# Side-chain replacements in an antibody Fv against a DUF6900 protein

The target is a DUF6900 domain-containing protein from Alphaproteobacteria.

Target sequence: MQLTPGDDAMPDKTTPAKGPSEALLLEIATRHFHSIETLETQNSDRLDFHDVAVWAIRAALEAAYAAGHAAATKR

Starting Fv, numbered sequentially along its heavy (H:) and light (L:) chains: VH: QVQLQQWGAGLLKPSETLSLTCAVYGGSFSGSFWSWIRQPPGKGLEWIGEILGGRSTNYNPSLKSRVTMSVDTSKNQFSLKVSSVTAADTAVYFCARLPLDINAYDVWGKGTTVTVSS VL: QSVLTQPPSASGTPGQRVSISCSGSSSNIGKTLVWWYQQLPGTAPKLLIFFNDQRPSGVPDRFSGSKSGTSASLAISGLRSEDEADYYCAAFDPSLRASVFGTGTKVTVL

The two are predicted to dock like this:
Amino acid sequence: MQLTPGDDAMPDKTTPAKGPSEALLLEIATRHFHSIETLETQNSDRLDFHDVAVWAIRAALEAAYAAGHAAATKR
Amino acid sequence: QVQLQQWGAGLLKPSETLSLTCAVYGGSFSGSFWSWIRQPPGKGLEWIGEILGGRSTNYNPSLKSRVTMSVDTSKNQFSLKVSSVTAADTAVYFCARLPLDINAYDVWGKGTTVTVSS
Amino acid sequence: QSVLTQPPSASGTPGQRVSISCSGSSSNIGKTLVWWYQQLPGTAPKLLIFFNDQRPSGVPDRFSGSKSGTSASLAISGLRSEDEADYYCAAFDPSLRASVFGTGTKVTVL
Repeated sequence: MQLTPGDDAMPDKTTPAKGPSEALLLEIATRHFHSIETLETQNSDRLDFHDVAVWAIRAALEAAYAAGHAAATKR
Repeated sequence: QVQLQQWGAGLLKPSETLSLTCAVYGGSFSGSFWSWIRQPPGKGLEWIGEILGGRSTNYNPSLKSRVTMSVDTSKNQFSLKVSSVTAADTAVYFCARLPLDINAYDVWGKGTTVTVSS
Repeated sequence: QSVLTQPPSASGTPGQRVSISCSGSSSNIGKTLVWWYQQLPGTAPKLLIFFNDQRPSGVPDRFSGSKSGTSASLAISGLRSEDEADYYCAAFDPSLRASVFGTGTKVTVL
């Protein structure tokens, strides 16, 4: 596993390596988890708690990691 | 480098089932959503649906009751069925790849013309 | 239905700048990322812009995208005759769990 972003780049003159935006995280979550339409709390257990499949969790995490890695290596 | 080849019956009568298949060459089948998008003559693009790994599907709500997508991972193929077709289903049908890292349809098939007789 | 709205046409002479608007809603462009596609006559769409403003390899830098609020824009600078095509914006709509495309804009080079 690589731990490239952020371990010693904090005082970089440019912004830190660009990670996934909030929009991208929302797209990933809604594509992969049938019951999710937002990543913001709606202050309601019915709306905030979801049963999700472990293969969907893995796929969503892999998508976020791949997109984050691509953004961080872009210059 | 990745290429999509698609095929299926091009002429249908009303009430029949449209069936199309798309094969993936030169790349991994895993790590992407696989999608179908159609374009009626002289009109714009309409997204039909997408599938990941044979388990996760998202379908256009206006078509959902008539659409089924499936995958055959051993052949690197995915398929579309649209039941109960009408003249409104006449279109060019494209398959497309949405790789998870760029999250955009980056590779498209050449299209299959489907005509539903009126 | 859920569709992003674009002007039906735009035109310019070689060397000019043409901008294409894409109007969505708080349920799609307001929350998610915008794509742009070029479709030459008789061909499949080609990805032009993703992540609102990023160009894939091989797309000239005279194509640029932007997003503000619930709207997006594609700009073509240094217009060339080969840019004559249909252009579509697209975005994912979380409330529909669906990708939605714009109505399309035909760009004519005069």

All structures here are generated by a model, and every effect on binding is predicted from them rather than measured.

## Step 1. H:R55->V, H:D101->S and L:R97->P

H:R55 rests on target W55, and H:D101 on target A66. L:R97, in CDR-L3, lies against target H34 and hydrogen-bonds to the backbone of target T30, F33 and H34. What happens to predicted binding when they become valine, serine and proline, respectively?

Result: Predicted binding decreases, so the starting design remains the parent, the best design so far. H:V55 and H:S101 keep the old contacts, but L:P97 only grazes target T30. New contacts from H:N58 to target H34 and from L:F92 to target T30 do not compensate. Proline cannot donate arginine's hydrogen bonds, which makes it the likeliest cause, though its effect is not isolated.

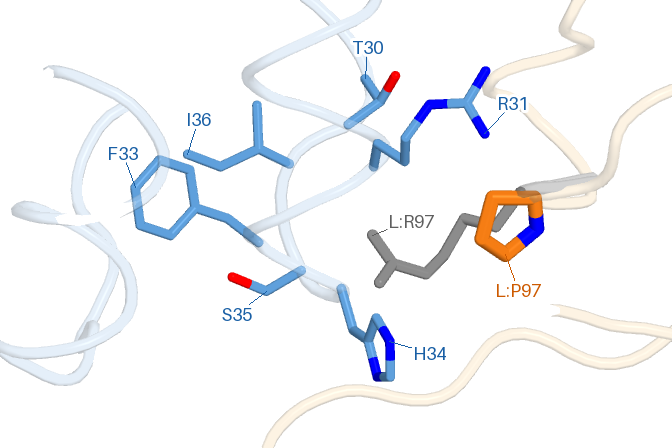
L:R97->P near target T30, F33 and H34, with the old side chain gray, the new one orange and target residues blue. Throughout, dashed lines are the polar contacts of just the one model drawn; the description keeps to bonds found in a majority of the models.

## Step 2. H:D101->L

H:D101, in CDR-H3, sits against A66 on a target helix. Would leucine here be predicted to mature affinity?

Result: No, it erodes predicted affinity, and the parent stays. H:L101 touches target A66 and also reaches A70, so the contacts do not explain the loss. Aspartate may be better suited to a partly solvated position.

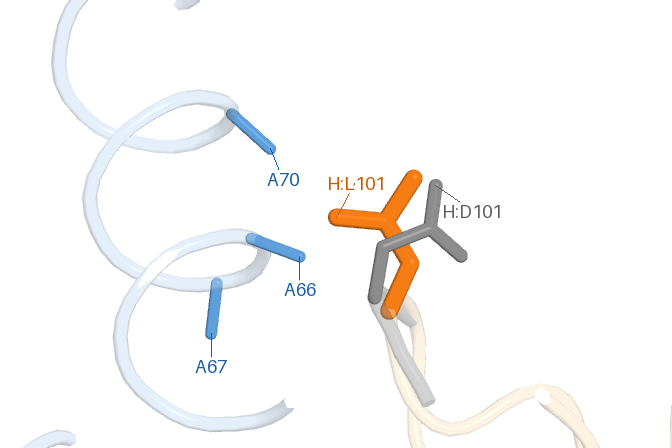
H:D101->L beside target A66, A67 and A70.

## Step 3. L:R97->Y

L:R97 hydrogen-bonds to the target backbone at T30, F33 and H34, where a helix gives way to a loop. What would you expect from tyrosine in its place?

Result: Expect weaker binding; the parent is kept. L:Y97 lies against target T30 and H34 and bonds to the backbone of target H34 and I36. Elsewhere, H:N58, H:L100 and L:F92 gain contacts with target H34, H32 and T30, respectively. The backbone bonds to target T30 and F33 are gone, however. Arginine's charged, branched tip probably suits the carbonyls at a helix end better than a hydroxyl does.

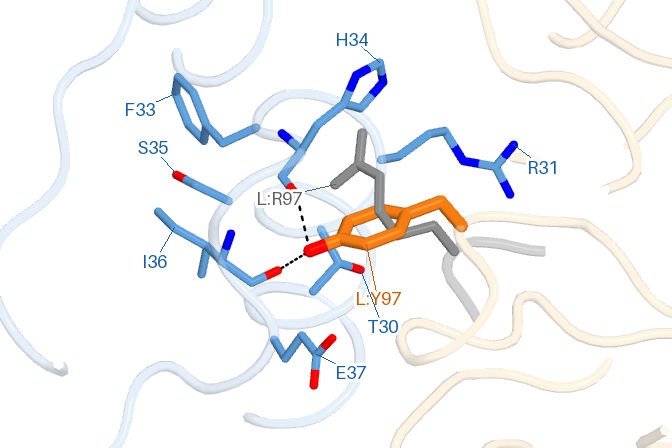
L:R97->Y among target T30, F33, H34 and I36.

## Step 4. H:E50->K, H:N103->Q and L:P94->Q

H:E50, in CDR-H2, forms a salt bridge with target R31. H:N103 touches target L24 and hydrogen-bonds to target E27, while L:P94 rests on target L26 and T30. What, if anything, should these replacements do to computed binding strength?

Result: They are predicted to weaken it greatly and are discarded. The model cannot place this variant reliably, so there are no new contacts to interpret. Repulsion between H:K50 and target R31 is a plausible cause, but the other replacements may contribute.

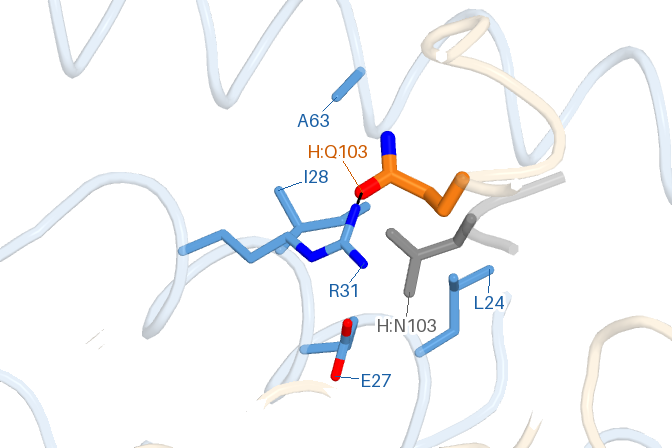
H:N103->Q with target L24, E27, I28 and R31.

## Step 5. H:N103->W

H:N103 is a small polar residue of CDR-H3 that meets target L24 and bonds to target E27. Does modelled binding go down with tryptophan here?

Result: Yes, modelled binding goes down, and asparagine stays. H:W103 spreads across target L24, E27, I28, R31, H32 and A63. Yet the hydrogen bond to target E27 disappears, and H:L98 loses its contact with target R31. The large ring seems to gain its surface by displacing more useful interactions.

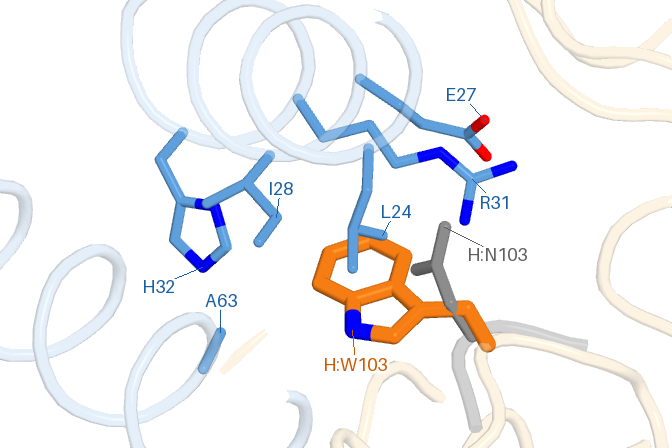
H:N103->W among target L24, E27, I28, R31, H32 and A63.

## Step 6. H:E50->N, H:S56->Q and H:Y105->A

H:E50 pairs with the charge of target R31, which H:S56 and H:Y105 only brush. Does this variant lose predicted affinity?

Result: Yes, predicted affinity is lost, and the parent stands. H:N50 hardly reaches target R31, and H:A105 makes no lasting contact. H:Q56 gains a hydrogen bond to target H32 and touches target A56, while L:F92 picks up target T30. Losing the salt bridge probably outweighs these gains, although removing the H:Y105 ring could also matter.

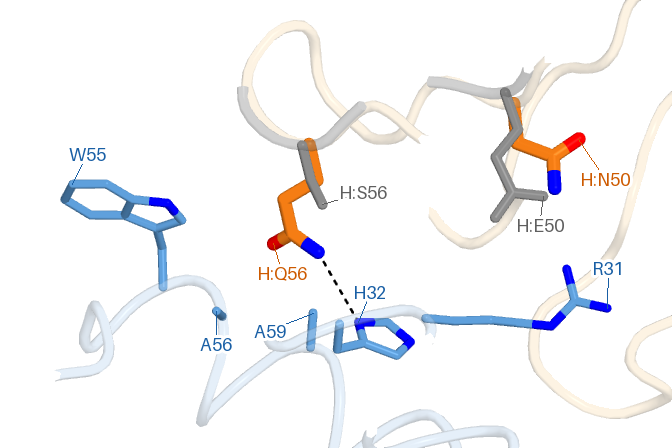
H:S56->Q and H:E50->N near target R31, H32 and A56.

## Step 7. H:R55->V, H:S56->Y and H:N58->F

In CDR-H2, H:R55 leans on target W55, H:S56 skims target R31, and H:N58 hydrogen-bonds to that arginine's backbone. What happens to computed binding when all three become more hydrophobic?

Result: Computed binding decreases sharply, and the parent is retained. No dependable bound arrangement emerges. Phenylalanine cannot make the side-chain hydrogen bond of H:N58, and the new rings may crowd the interface, but neither explanation is tested alone.

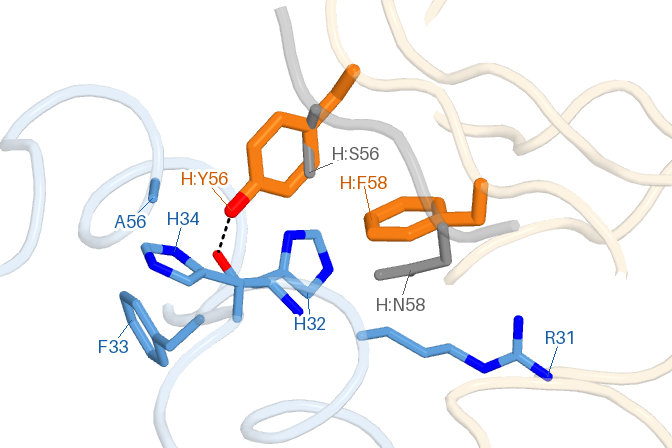
H:S56->Y and H:N58->F near target R31, H32, H34 and A56.

## Step 8. L:S95->H

L:S95, in CDR-L3, makes only glancing contact with E37 in a target loop. Would histidine count as an affinity-maturing replacement in the model?

Result: No, predicted affinity stays about flat, and the replacement is not carried forward. L:H95 does hydrogen-bond to target E37. A bond at the edge of an interface may gain little over the bonds both partners already make with water.

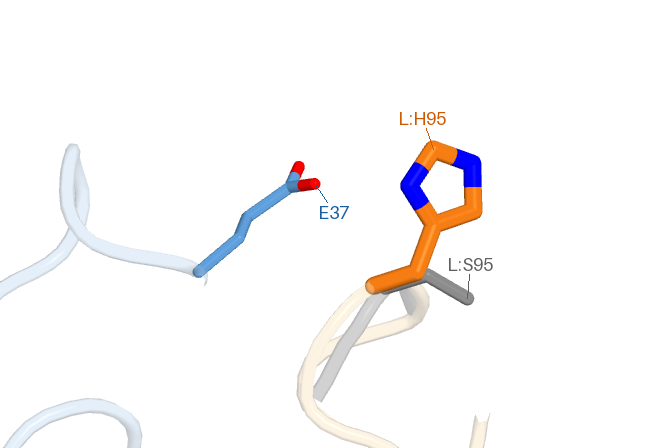
L:S95->H beside target E37.

## Step 9. H:L98->F

H:L98, in CDR-H3, lies against target R31. What would you expect if it became phenylalanine?

Result: Expect stronger binding; this variant becomes the parent. H:F98 keeps the contact with target R31, and H:N58 gains a hydrogen bond to target H34. That bond also appears in steps 1 and 3, so it does not guarantee improvement. An aromatic face may suit arginine better than leucine does, perhaps through a cation–π interaction.

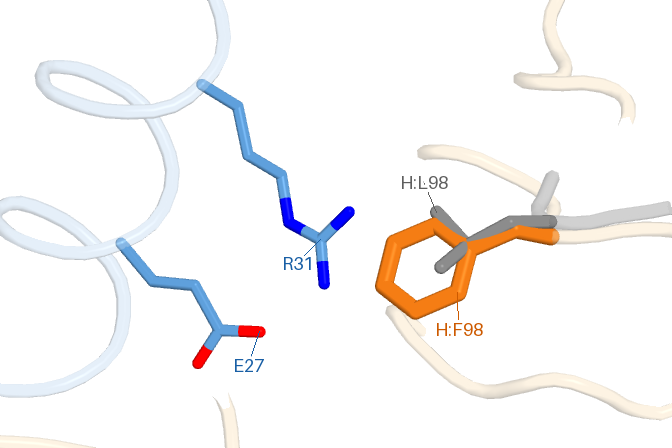
H:L98->F beside target E27 and R31.

## Step 10. H:L100->D

H:L100, also in CDR-H3, rests on A63 in a target helix. What, if anything, would you expect aspartate to do to binding strength?

Result: It is predicted to strengthen binding and joins H:F98 in the parent. H:D100 still touches target A63 and gains no new partner, so the contacts leave the improvement unexplained. Possibly a short polar side chain is more comfortable at a partly exposed site.

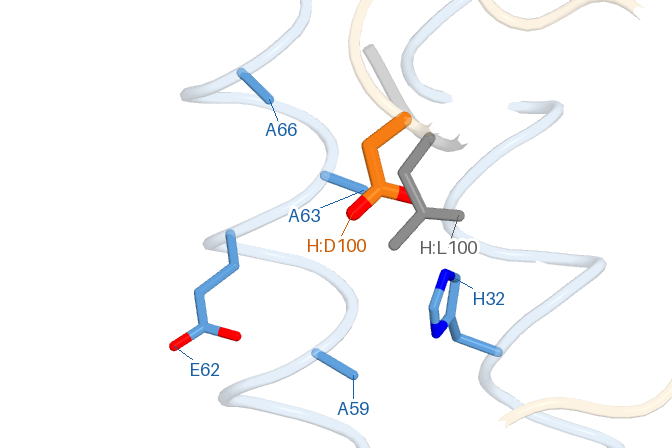
H:L100->D near target H32, E62 and A63.

## Step 11. H:D100->L, H:D101->G and L:K31->R

H:D100 and H:D101 touch target A63 and A66, respectively, and L:K31 in CDR-L1 touches target L26. Does predicted binding go down after these replacements?

Result: Yes, predicted binding drops steeply, and the parent is unchanged. H:L100 contacts target H32 and A63, while H:G101 only skims target A63, A66 and A67. L:R31 keeps target L26 and adds a bond to the backbone of target E37. Reversing step 10 probably explains part of the loss, and glycine may add to it by loosening CDR-H3.

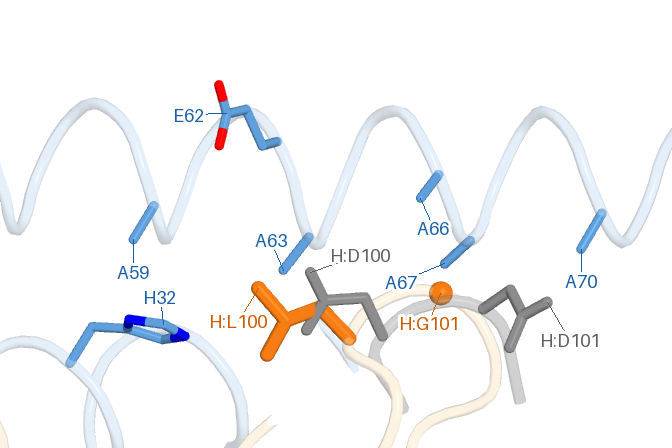
H:D100->L and H:D101->G near target H32, A63, A66 and A67.

## Step 12. H:F33->W, H:L52->N and L:S99->D

H:F33, in CDR-H1, lies against target R31 and H32. H:L52 brushes target H32 and A59, and L:S99 in CDR-L3 hydrogen-bonds to target R31. Does this variant lose computed affinity?

Result: No, it gains computed affinity, and all three replacements enter the parent. L:D99 forms a salt bridge with target R31, H:W33 keeps the old ring's partners, and H:N52 just grazes target H32. L:F92 and L:R97 settle against target T30, while H:R55 leaves target W55. Another acid and a larger ring beside target R31 offer a reasonable explanation, but no single replacement can take the credit.

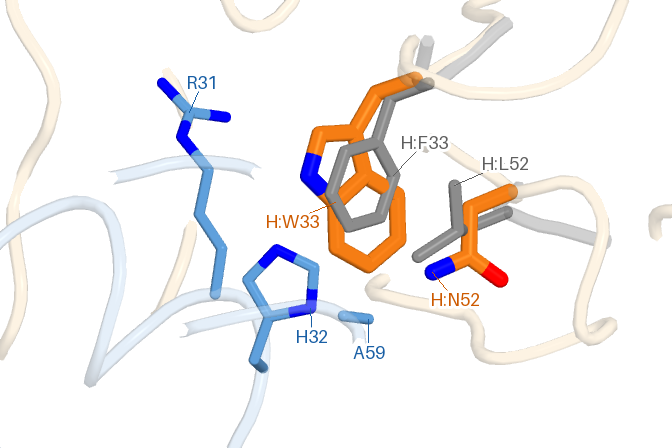
H:F33->W and H:L52->N near target R31, H32 and A59.

## Step 13. H:N103->F, L:T32->H and L:F51->L

H:N103 and L:F51 both touch target L24. H:N103 also hydrogen-bonds to target E27, against which L:T32 rests. What happens to modelled binding with these replacements?

Result: Modelled binding decreases, so the parent stays. H:F103 contacts target L24, E27 and I28 without the hydrogen bond, and L:L51 scarcely reaches target L24. L:H32 touches target L26 and bonds to target E27, which L:W35 now meets too. Meanwhile, L:K31 and L:P94 lose target L26, and L:L33 loses target P20. As in step 5, trading the bond from H:N103 for a ring may be costly, though the shifted light-chain contacts could share the blame.

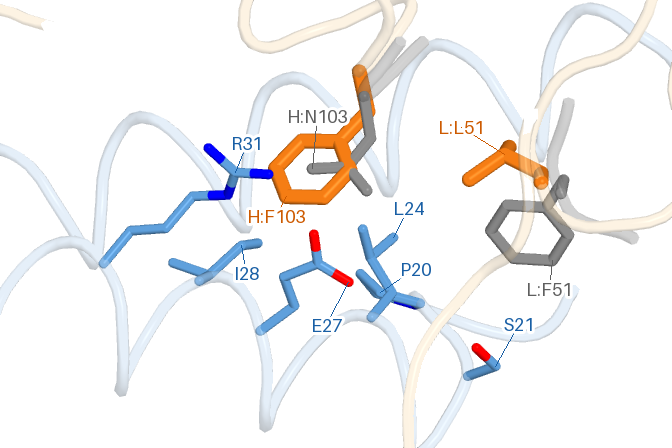
H:N103->F and L:F51->L near target P20, L24, E27 and I28.

## Step 14. H:W33->E, H:E50->D and L:T32->Y

H:W33 covers target R31 and H32, H:E50 makes a salt bridge with target R31, and L:T32 touches target E27. Would this combination be predicted to mature affinity?

Result: No, it severely erodes predicted affinity and is dropped. The model finds no trustworthy placement, so the reasons are tentative. The variant removes a ring beside target R31, shortens an acid that reaches it, and adds bulk near target E27. Any of these could disrupt the fit.

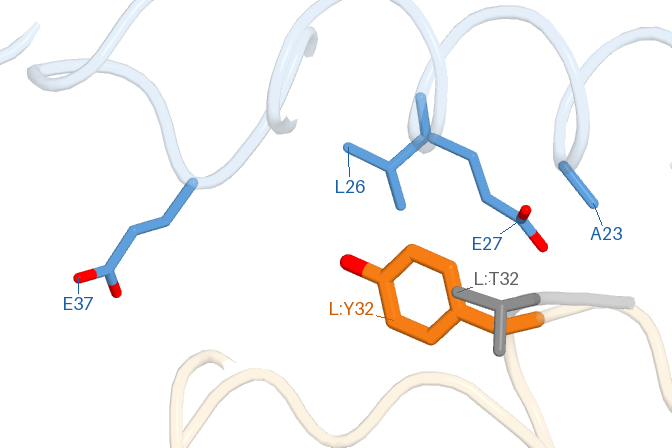
L:T32->Y near target A23, L26 and E27, with the variant laid onto the parent's pose.

## Step 15. L:F51->L

L:F51, in CDR-L2, sits against target L24. What would you expect from leucine here on its own?

Result: Expect roughly unchanged binding; the parent keeps phenylalanine. L:L51 has no persistent contact with the target, which suggests that the ring contributes little. The loss in step 13 therefore more likely comes from its other replacements or from the combination.

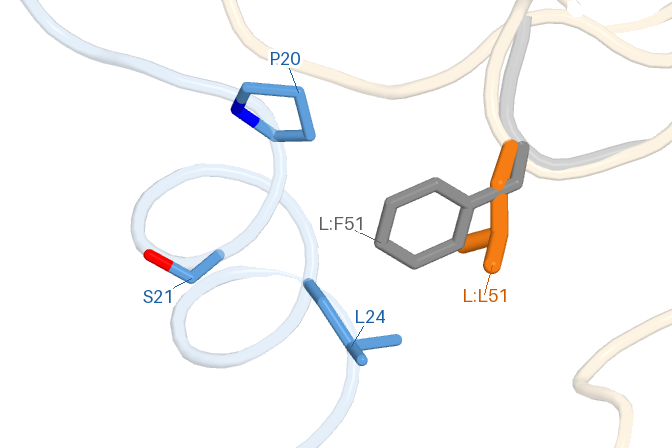
L:F51->L near target P20, S21 and L24.

## The final design and what the predictions favor

The best design is the parent formed in step 12, carrying H:F33->W, H:L52->N, H:L98->F, H:L100->D and L:S99->D. It is predicted to bind far better than the starting Fv, and its interface is modelled with confidence.

Final sequence: VH: QVQLQQWGAGLLKPSETLSLTCAVYGGSFSGSWWSWIRQPPGKGLEWIGEINGGRSTNYNPSLKSRVTMSVDTSKNQFSLKVSSVTAADTAVYFCARFPDDINAYDVWGKGTTVTVSS VL: QSVLTQPPSASGTPGQRVSISCSGSSSNIGKTLVWWYQQLPGTAPKLLIFFNDQRPSGVPDRFSGSKSGTSASLAISGLRSEDEADYYCAAFDPSLRADVFGTGTKVTVL

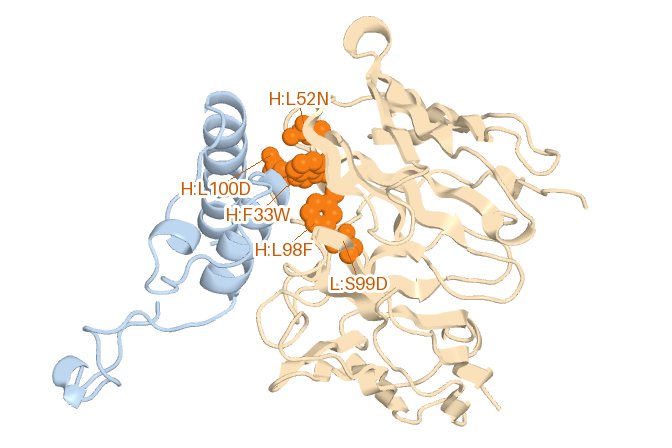
The whole final complex, with the target pale blue, the binder pale orange and side chains that differ from the start as orange spheres.

Above all, the predictions favor surrounding target R31 with acids and aromatic rings. H:E50 and L:D99 supply salt bridges, while H:W33, H:F98 and L:F92 lie against it. Among these, only H:F98 has its benefit shown by a single replacement.

On either side, they favor specific hydrogen bonds. Arginine at L:97 holds the target backbone at T30, F33, H34 and I36. Asparagine at H:58 bonds to target H34 and the backbone of target R31, and asparagine at H:103 bonds to target E27. L:L33 and L:P94 add nonpolar contact along the target helix between P20 and T30. Facing target A63 and A66, aspartate is preferred to leucine at both H:100 and H:101, whereas L:51 and L:95 tolerate the replacements tried there alone.

The predictions disfavor giving up L:R97 or putting a large ring at H:103. Every variant that alters H:E50 or H:N58 also fares worse, though always with other replacements present. Extra contact alone is a poor guide: the favored designs keep the existing salt bridge and hydrogen bonds while improving the chemical match around target R31.